Substitutions in a minibinder against an acyl carrier protein

The starting design is a 65-residue minibinder with three helices, set against the acyl carrier protein of Chitinophaga solisilvae. All structures and binding effects here are computed, not measured.

Target: MKTTSLLLTLVAAFSLLSPKDAGALGSSQENETGNKAMSFSPGVSLTMRSTIEKRAYRIIHEIAAVDYSEIKPEASFVDDLGMDDLDFIEMIMAVEKEFGLEIPDEDAEKFKTVGDLIKYLKEKVE

Starting design: QEELEKAARKARRREAKAKFKAQGPSKEEIEERIKMFLRIYKQFRKNGIDDTDEILDILLDIRSA

Predicted complex (target, then binder):
């Protein structure tokens, strides 16, 4: 009963959502996006890129349940790593949380390979 | 309790993944659903819904309908 009621409520709420401004949230406001990209001295940039790759590879490893040897820049999330649509969404959510980013859906839908994701992260985190 | 519930959610998603893969959806079908799910996820975020497991459960139910 509780579970069924919760599920129906969320689906209905989704259909009734106003697109833009839920409004109530908090004009007190954004806060977590404010920080980050202090990142660059030239030499440190190389080290940060390695850390970004390591962090992203861990997320992919956990979600796709593949060996790290299969996680390489040319590997396709769907074709090579066997991720389905839910796995991909879970990956995007985990990446946003891990790196403190908000990735627009139009950008995320373009990530076809591991390298696409890594390149995006390096551009946004740096 | 809570840990058992999380394990059940993961098992449900794992089973649904295996069933989905066994049916052989094309790459194009998966990619189109990714686009739709991304839009749905962003709407949840806009409305303050950010629980990963809750969102994934809802998306699984939508896919299964």
């Amino acid at each position: 009963m509780k579970t069924t009621s919760l599920l129906l409520t969320l689906v209905a709420a989704f259909s009734l959502l106003s697109p833009k401004d839920a409004g109530a949230l908090g004009s007190s406001q954004e806060n977590e996006t404010g920080n980050k990209a202090m990142s660059f001295s030239p030499g440190v940039s190389l080290t940060m890129r390695s850390t970004i790759e390591k962090r992203a590879y861990r997320i992919i490893h956990e979600i796709a349940a593949v060996d790290y040897s299969e996680i390489k820049p040319e590997a396709s999330f769907v074709d090579d790593l066997g991720m389905d649509d839910l796995d991909f969404i879970e990956m995007i959510m985990a990446v946003e949380k891990e790196f403190g980013l908000e990735i627009p859906d139009e950008d995320a839908e373009k990530f076809k390979t591991v390298g696409d994701l890594i390149k995006y992260l390096k551009e946004k985190v740096e | 309790q809570e840990e058992l519930e999380k394990a059940a959610r993961k098992a449900r998603r794992r089973e649904a993944k295996a069933k989905f893969k066994a049916q052989g959806p094309s790459k194009e079908e998966i990619e189109e659903r990714i686009k739709m799910f991304l839009r749905i996820y962003k709407q949840f975020r806009k409305n303050g819904i950010d629980d990963t497991d809750e969102i994934l459960d809802i998306l699984l139910d939508i896919r299964s309908a």

The binder's second and third helices cover a hydrophobic patch, with I34, F37, L38, Y41, L56 and L59 meeting target L86, F88, I89, I92 and M93. Around the patch the target is acidic. Binder K17 pairs with target D87, K27 with D79, R33 with D85, R63 with D84 and D85, and both K42 and R45 with E96. This design is the first running best.

1. Q: I only have budget for variants that improve binding. Does I to V at position 30 with F to H at position 44 qualify?
A: It doesn't; predicted binding falls sharply. Binder I30 rests against target V78, D84 and D85, while F44 has no lasting contact. The variant cannot be placed reliably. Valine may fill the site less well, but the two substitutions cannot be separated.

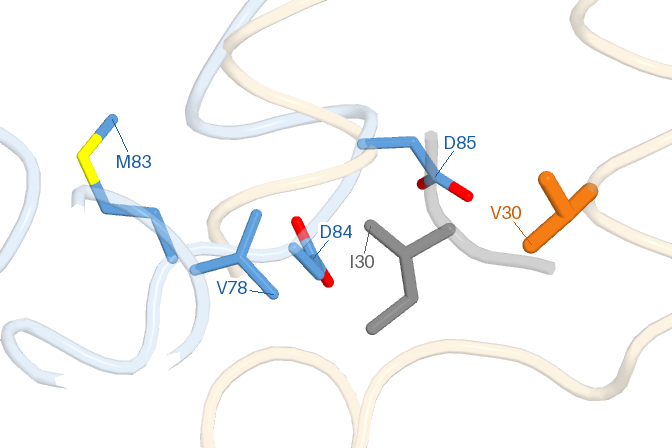
I to V at position 30 near target V78, D84 and D85, with the old side chain gray, the new one orange and target residues blue. Here and below, any dashes link polar atoms that lie close in one sampled model; only those that persist from model to model count as bonds in the text.

2. Q: Would you tell me whether N to Q at position 47 with I to Q at position 49 is a gain or a loss?
A: Seemingly a large loss in predicted binding. Binder N47 only grazes target S18, and I49, in a loop, holds no contact. No dependable binding position emerges for the variant, which these sparse contacts do not explain.

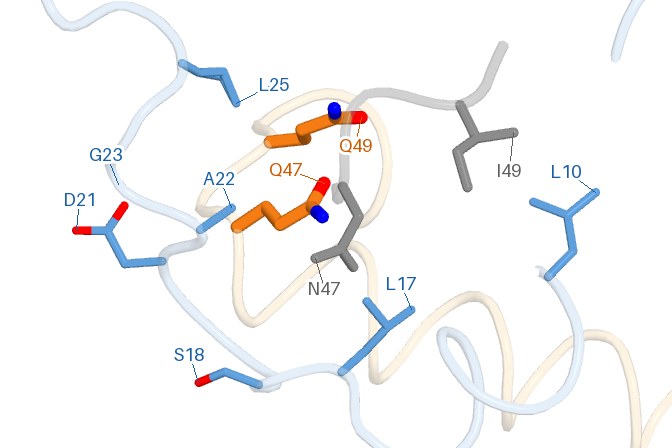
N to Q at position 47 and I to Q at position 49, with target L17, S18 and D21.

3. Q: Is binding impaired by K to I at position 17 with I to F at position 49?
A: Yes, badly impaired in the prediction, and the placement becomes uncertain. Isoleucine cannot keep binder K17's salt bridge to target D87, a plausible cost. However, both variants that replace I49 fare poorly, so that loop residue may matter to the binder's shape.

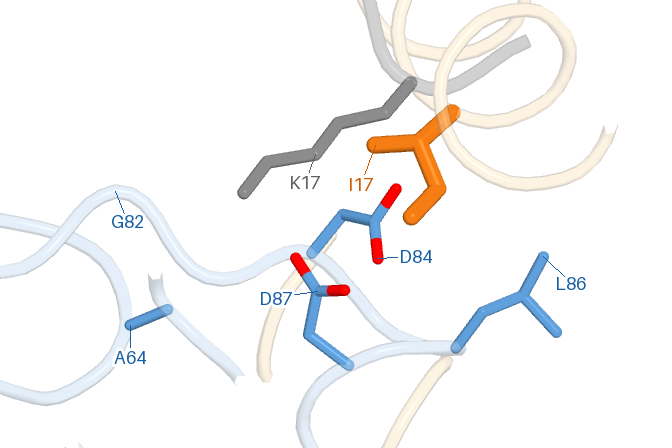
K to I at position 17 near target D84, L86 and D87.

4. Q: For tighter binding, is Y to I at position 41 with R to L at position 63 worth synthesizing?
A: No, it is predicted to bind worse. Binder I41 touches target I89 and M93 but lacks the tyrosine's hydrogen bond to E96. Binder L63 keeps target L86 but gives up the salt bridges to D84 and D85. The binder shifts, and its F20, L38 and K42 lose contact with target D84, I92 and P104 respectively. Both substitutions remove polar partners for acids, so either could be responsible.

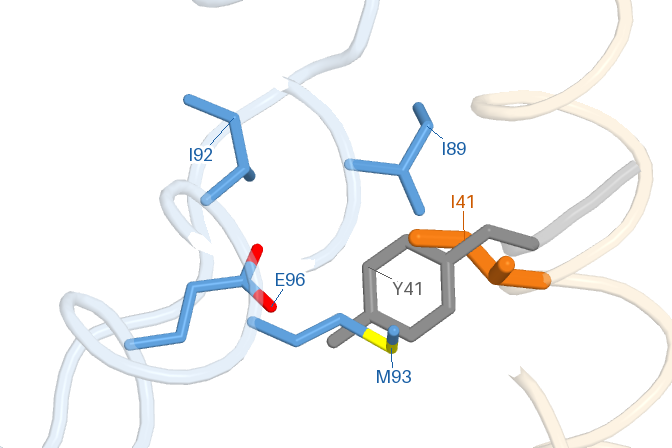
Y to I at position 41 with target I89, M93 and E96.

5. Q: By your best estimate, does F to L at position 37 with R to H at position 45 strengthen, weaken or preserve binding?
A: Weakens it greatly, by this estimate, leaving no well-defined complex. Binder F37 lies across target D85, L86 and I89, and R45 pairs with target E96. Leucine offers less surface, and the shorter, mostly neutral histidine is a poor substitute in a salt bridge. Both may contribute.

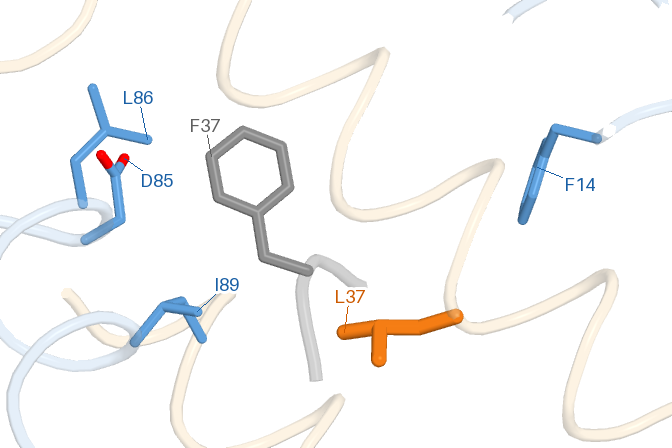
F to L at position 37 near target D85, L86 and I89.

6. Q: If only improvements make the budget, does F to E at position 44 with R to L at position 45 qualify?
A: It doesn't; computed binding drops steeply, with no trustworthy placement. Binder F44 has no regular contact to lose, but leucine cannot replace R45's salt bridge to target E96. The pair also makes the binder more negative near an acidic surface, which probably hurts.

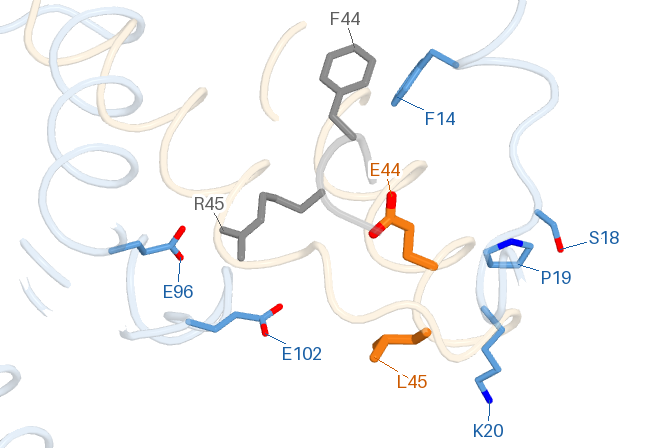
F to E at position 44 and R to L at position 45, with target F14, E96 and E102.

7. Q: In your view, is K to R at position 42 with R to L at position 63 a gain or a loss?
A: A loss, as modelled. Binder R42 pairs with target D105, replacing the lysine's links to E96, P104 and the I103 backbone. Binder L63 touches target D85 and L86 but forms no salt bridges, and binder F20 again leaves target D84. Suspicion falls on position 63, though both sites change.

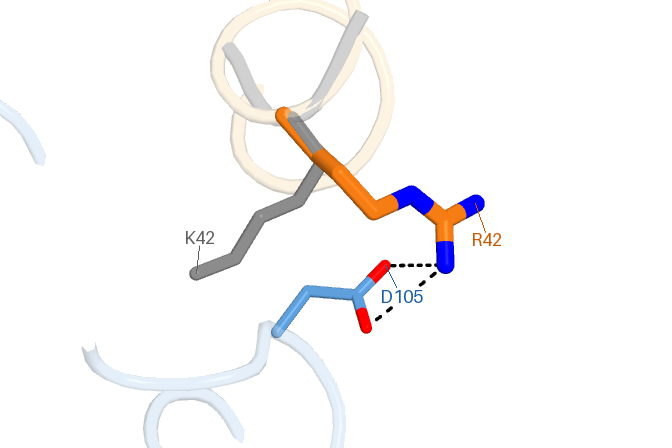
K to R at position 42 with target D105.

8. Q: Do K to R at position 21 and R to L at position 63 impair binding?
A: Yes, predicted binding is impaired. Binder R21 keeps the lysine's hydrogen bond to the target G82 backbone and adds contact with D84, while L63 retains only target L86. The binder shifts, parting F20 from target D84 and K42 from target E96 and I103. With L63 common to three weaker variants, the missing salt bridges are the likeliest cause.

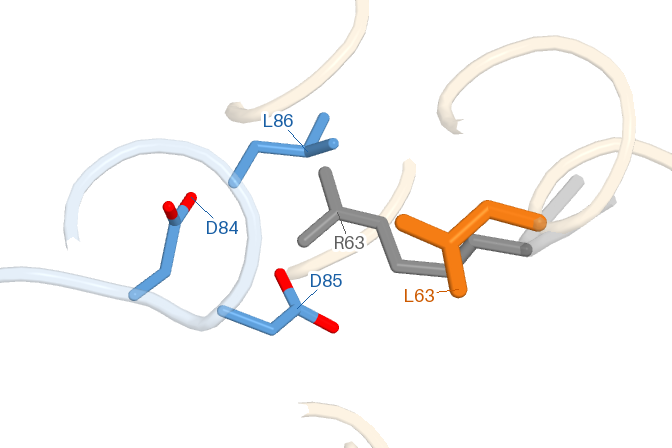
R to L at position 63 with target D84, D85 and L86.

9. Q: Should I synthesize R to N at position 33 with F to M at position 37 if I want tighter binding?
A: Yes, it is expected to bind better. Binder N33 exchanges a salt bridge to target D85 for a hydrogen bond, and flexible M37 covers the same target D85, L86 and I89 as the ring. The binder shifts, and its T52 and the backbone of its D50 gain hydrogen bonds to target K97. This new seating may explain the gain. Both substitutions enter the running best.

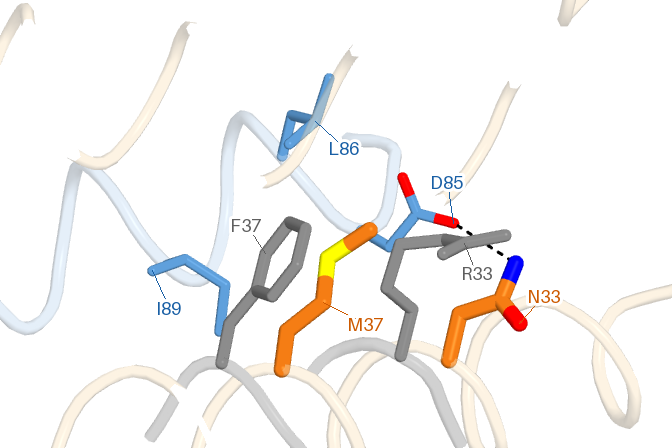
R to N at position 33 and F to M at position 37, with target D85, L86 and I89.

10. Q: What is your estimate for R to S at position 9 with L to I at position 59: stronger, weaker or preserved?
A: Weaker, by this estimate. Neither residue at position 9 engages the target. Binder L59 spans target L86 and I89, whereas I59 reaches only L86 and the binder moves. Isoleucine branches nearer the backbone and may fit less well, though the lost positive charge could also count.

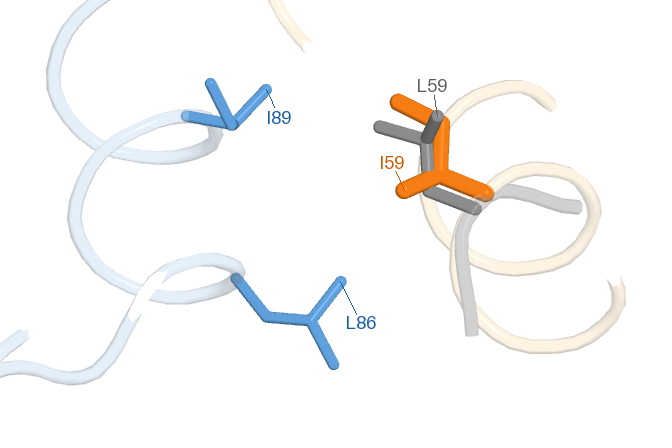
L to I at position 59 with target L86 and I89.

11. Q: My budget covers only better binders. Does E to S at position 2 with K to R at position 42 qualify?
A: It qualifies; predicted binding goes up. Position 2 stays clear of the target. In the running best, binder K42 only brushes target D105, but R42 lies against it and forms a salt bridge. Arginine's reach plausibly helps, as might removing an acid. The same arginine lost in variant 7, but alongside L63 and in an earlier design. Both substitutions are carried forward.

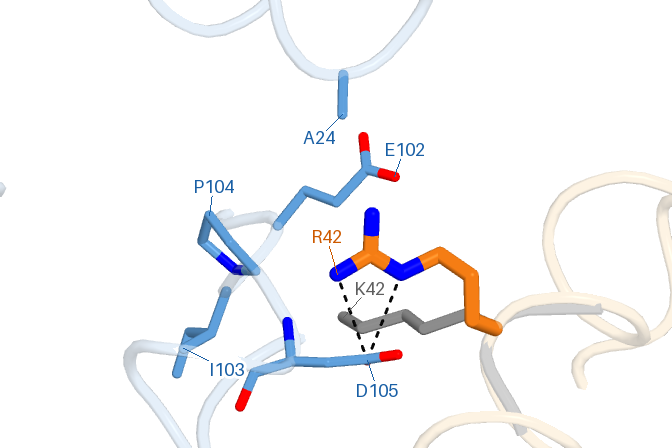
K to R at position 42 with target E102, I103, P104 and D105.

12. Q: Would you call R to Y at position 9 with M to F at position 37 a gain or a loss?
A: Seemingly a gain in modelled binding. Binder Y9 makes no stable contact. The restored F37 meets target D85, L86 and I89, as methionine does, and binder L56 now reaches target I89. The ring may fill the patch better, hinting that variant 9 owes more to N33, though nothing isolates either. Both substitutions join the running best.

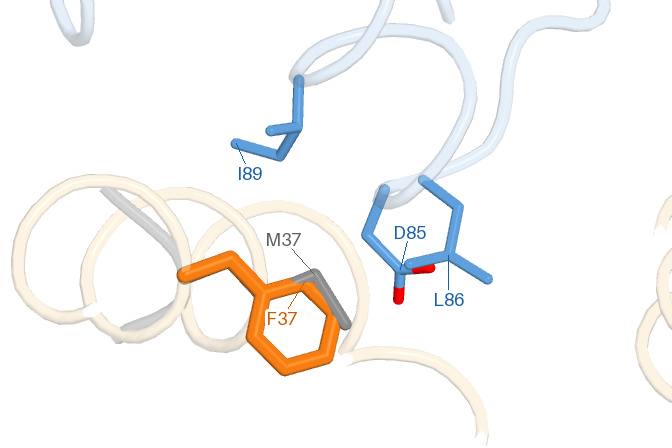
M to F at position 37 with target D85, L86 and I89.

13. Q: Is binding impaired by K to E at position 6 with D to Y at position 53?
A: Yes, impaired according to the prediction. Neither original residue holds the target, and binder Y53 merely skims target E90. Binder R13 even gains salt bridges to target D84 and D87 and contact with L86, so the contacts do not account for the loss.

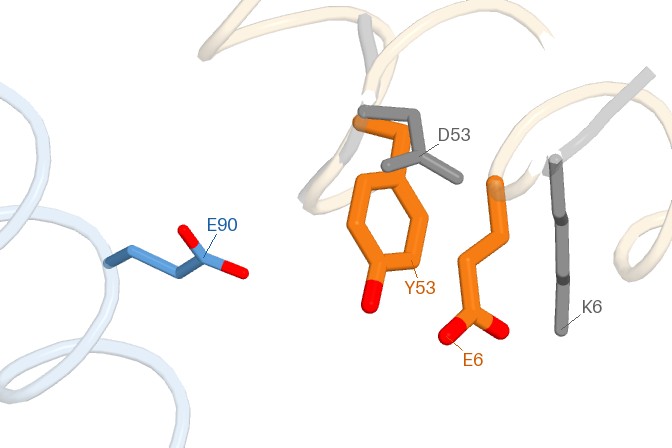
K to E at position 6 and D to Y at position 53, with target E90.

14. Q: With tighter binding as the goal, is K to L at position 27 with R to Q at position 42 worth making?
A: No, it is predicted to bind far worse, and its position on the target is unresolved. In the running best, binder K27 pairs with target D79, while R42 bridges target E96 and D105 and hydrogen-bonds to the I103 backbone. Neutralizing both probably removes anchors on opposite sides of the patch.

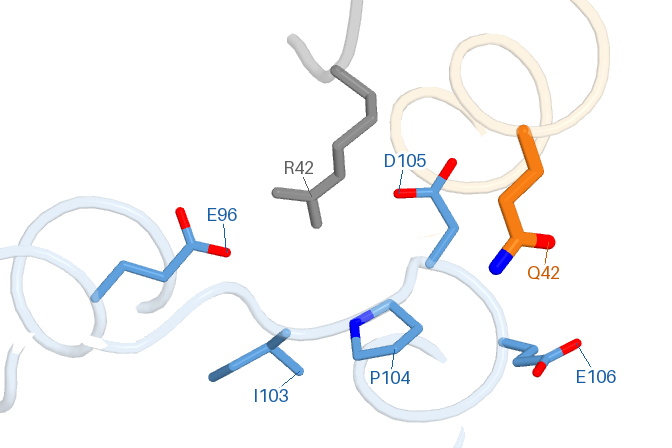
R to Q at position 42 near target E96, I103 and D105.

15. Q: Could you estimate whether L to V at position 60 with R to H at position 63 strengthens, weakens or preserves binding?
A: Weakens it greatly, by this estimate. Both new residues still touch target L86, but H63 offers a hydrogen bond to target D85 in place of salt bridges to D84 and D85. The binder shifts, and its D50, L56 and L59 lose their links to target K97, I89 and L86 respectively, although R13 gains a salt bridge to target D87. Position 63 again seems to need arginine, though the smaller valine may share the blame.

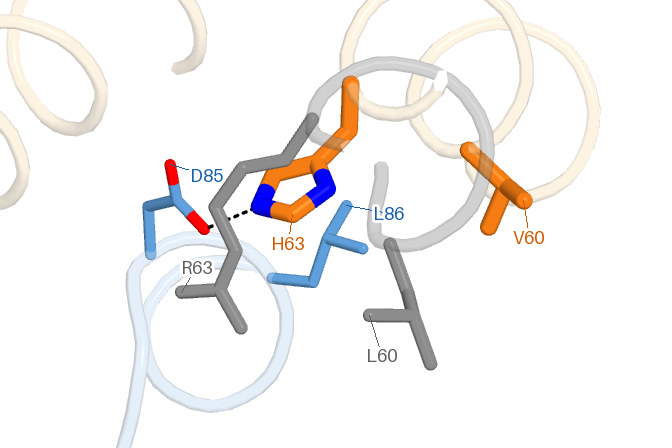
L to V at position 60 and R to H at position 63, with target D85 and L86.

16. Q: I can only fund improvements. Does E to L at position 5 with F to Y at position 20 qualify?
A: It qualifies; computed binding rises. Position 5 remains off the interface. Binder F20 touches target D84 alone, while Y20 also meets D85 and hydrogen-bonds to it. Binder K17 gains a salt bridge to target D84. A hydroxyl suits this acidic spot and is the likelier cause, though it is not tested alone. The running best takes both substitutions.

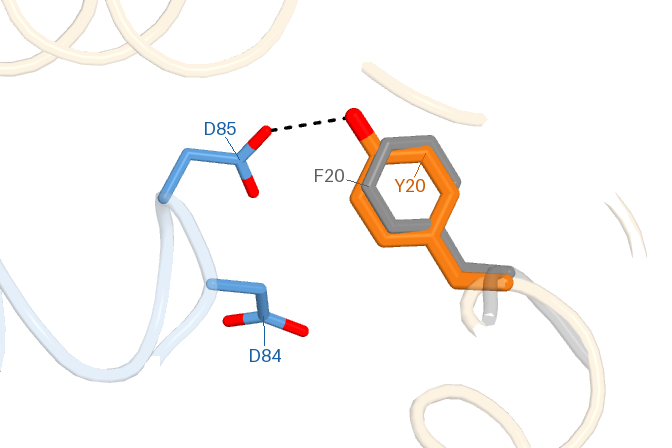
F to Y at position 20 with target D84 and D85.

17. Q: Would you judge E to D at position 32 with F to T at position 44 a gain or a loss?
A: Seemingly neither; the prediction is a wash. Neither position keeps a target contact before or after. The binder shifts, and its R45 lets go of target E102 and the L101 backbone at no evident cost. The ring at position 44 looks dispensable here, and the running best stands.

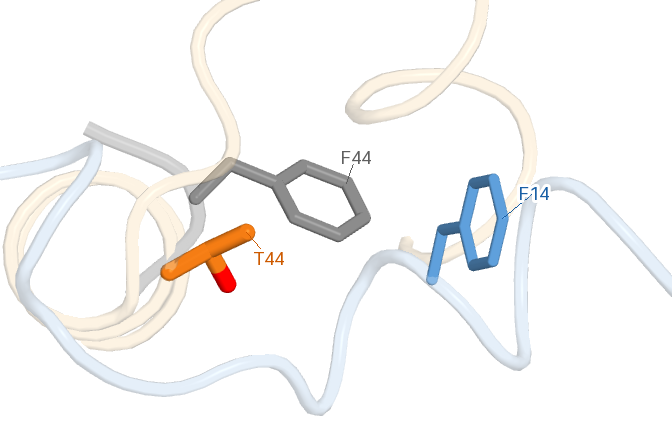
F to T at position 44 with target F14.

The overall best is variant 16, predicted to bind far better than the start, with a confidently modelled interface. It carries S2, L5, Y9, Y20, N33 and R42, with position 37 back to phenylalanine.

Final design: QSELLKAAYKARRREAKAKYKAQGPSKEEIEENIKMFLRIYRQFRKNGIDDTDEILDILLDIRSA

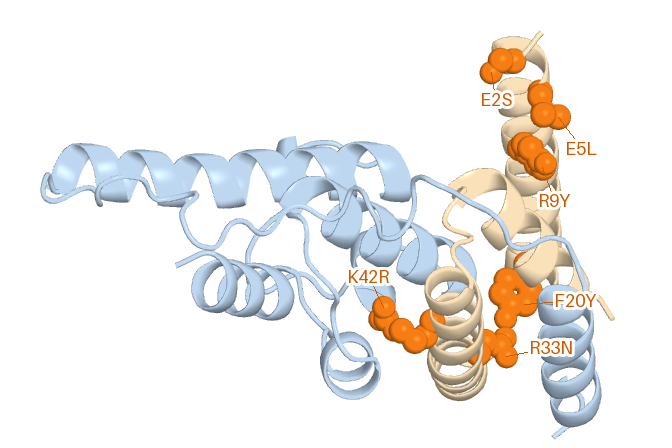
The final complex, with the target pale blue, the binder pale orange and side chains that differ from the start as orange spheres.

The predictions favor a hydrophobic center with basic and hydrogen-bonding residues around it. Binder I34, F37, L38, Y41, L56 and L59 cover the target patch from L86 to M93, with I30 and L60 at its edge. Variants that shrink or reshape these side chains mostly fare worse, the one carrying M37 being the exception.

At the rim, the favored designs keep arginine at position 63 for target D84 and D85, and at positions 42 and 45 for the acids around E96 and D105. They keep lysine at positions 17 and 27 for target D87 and D79. Not every acid needs a charged partner, since binder Y20 and N33 hydrogen-bond to target D85, while binder D50 and T52 do the same with target K97.

Because every variant changes two positions, these preferences are inferences. The predictions argue most consistently against replacing R63, and also against neutralizing K17, K27, R42 or R45, or disturbing the loop residue I49.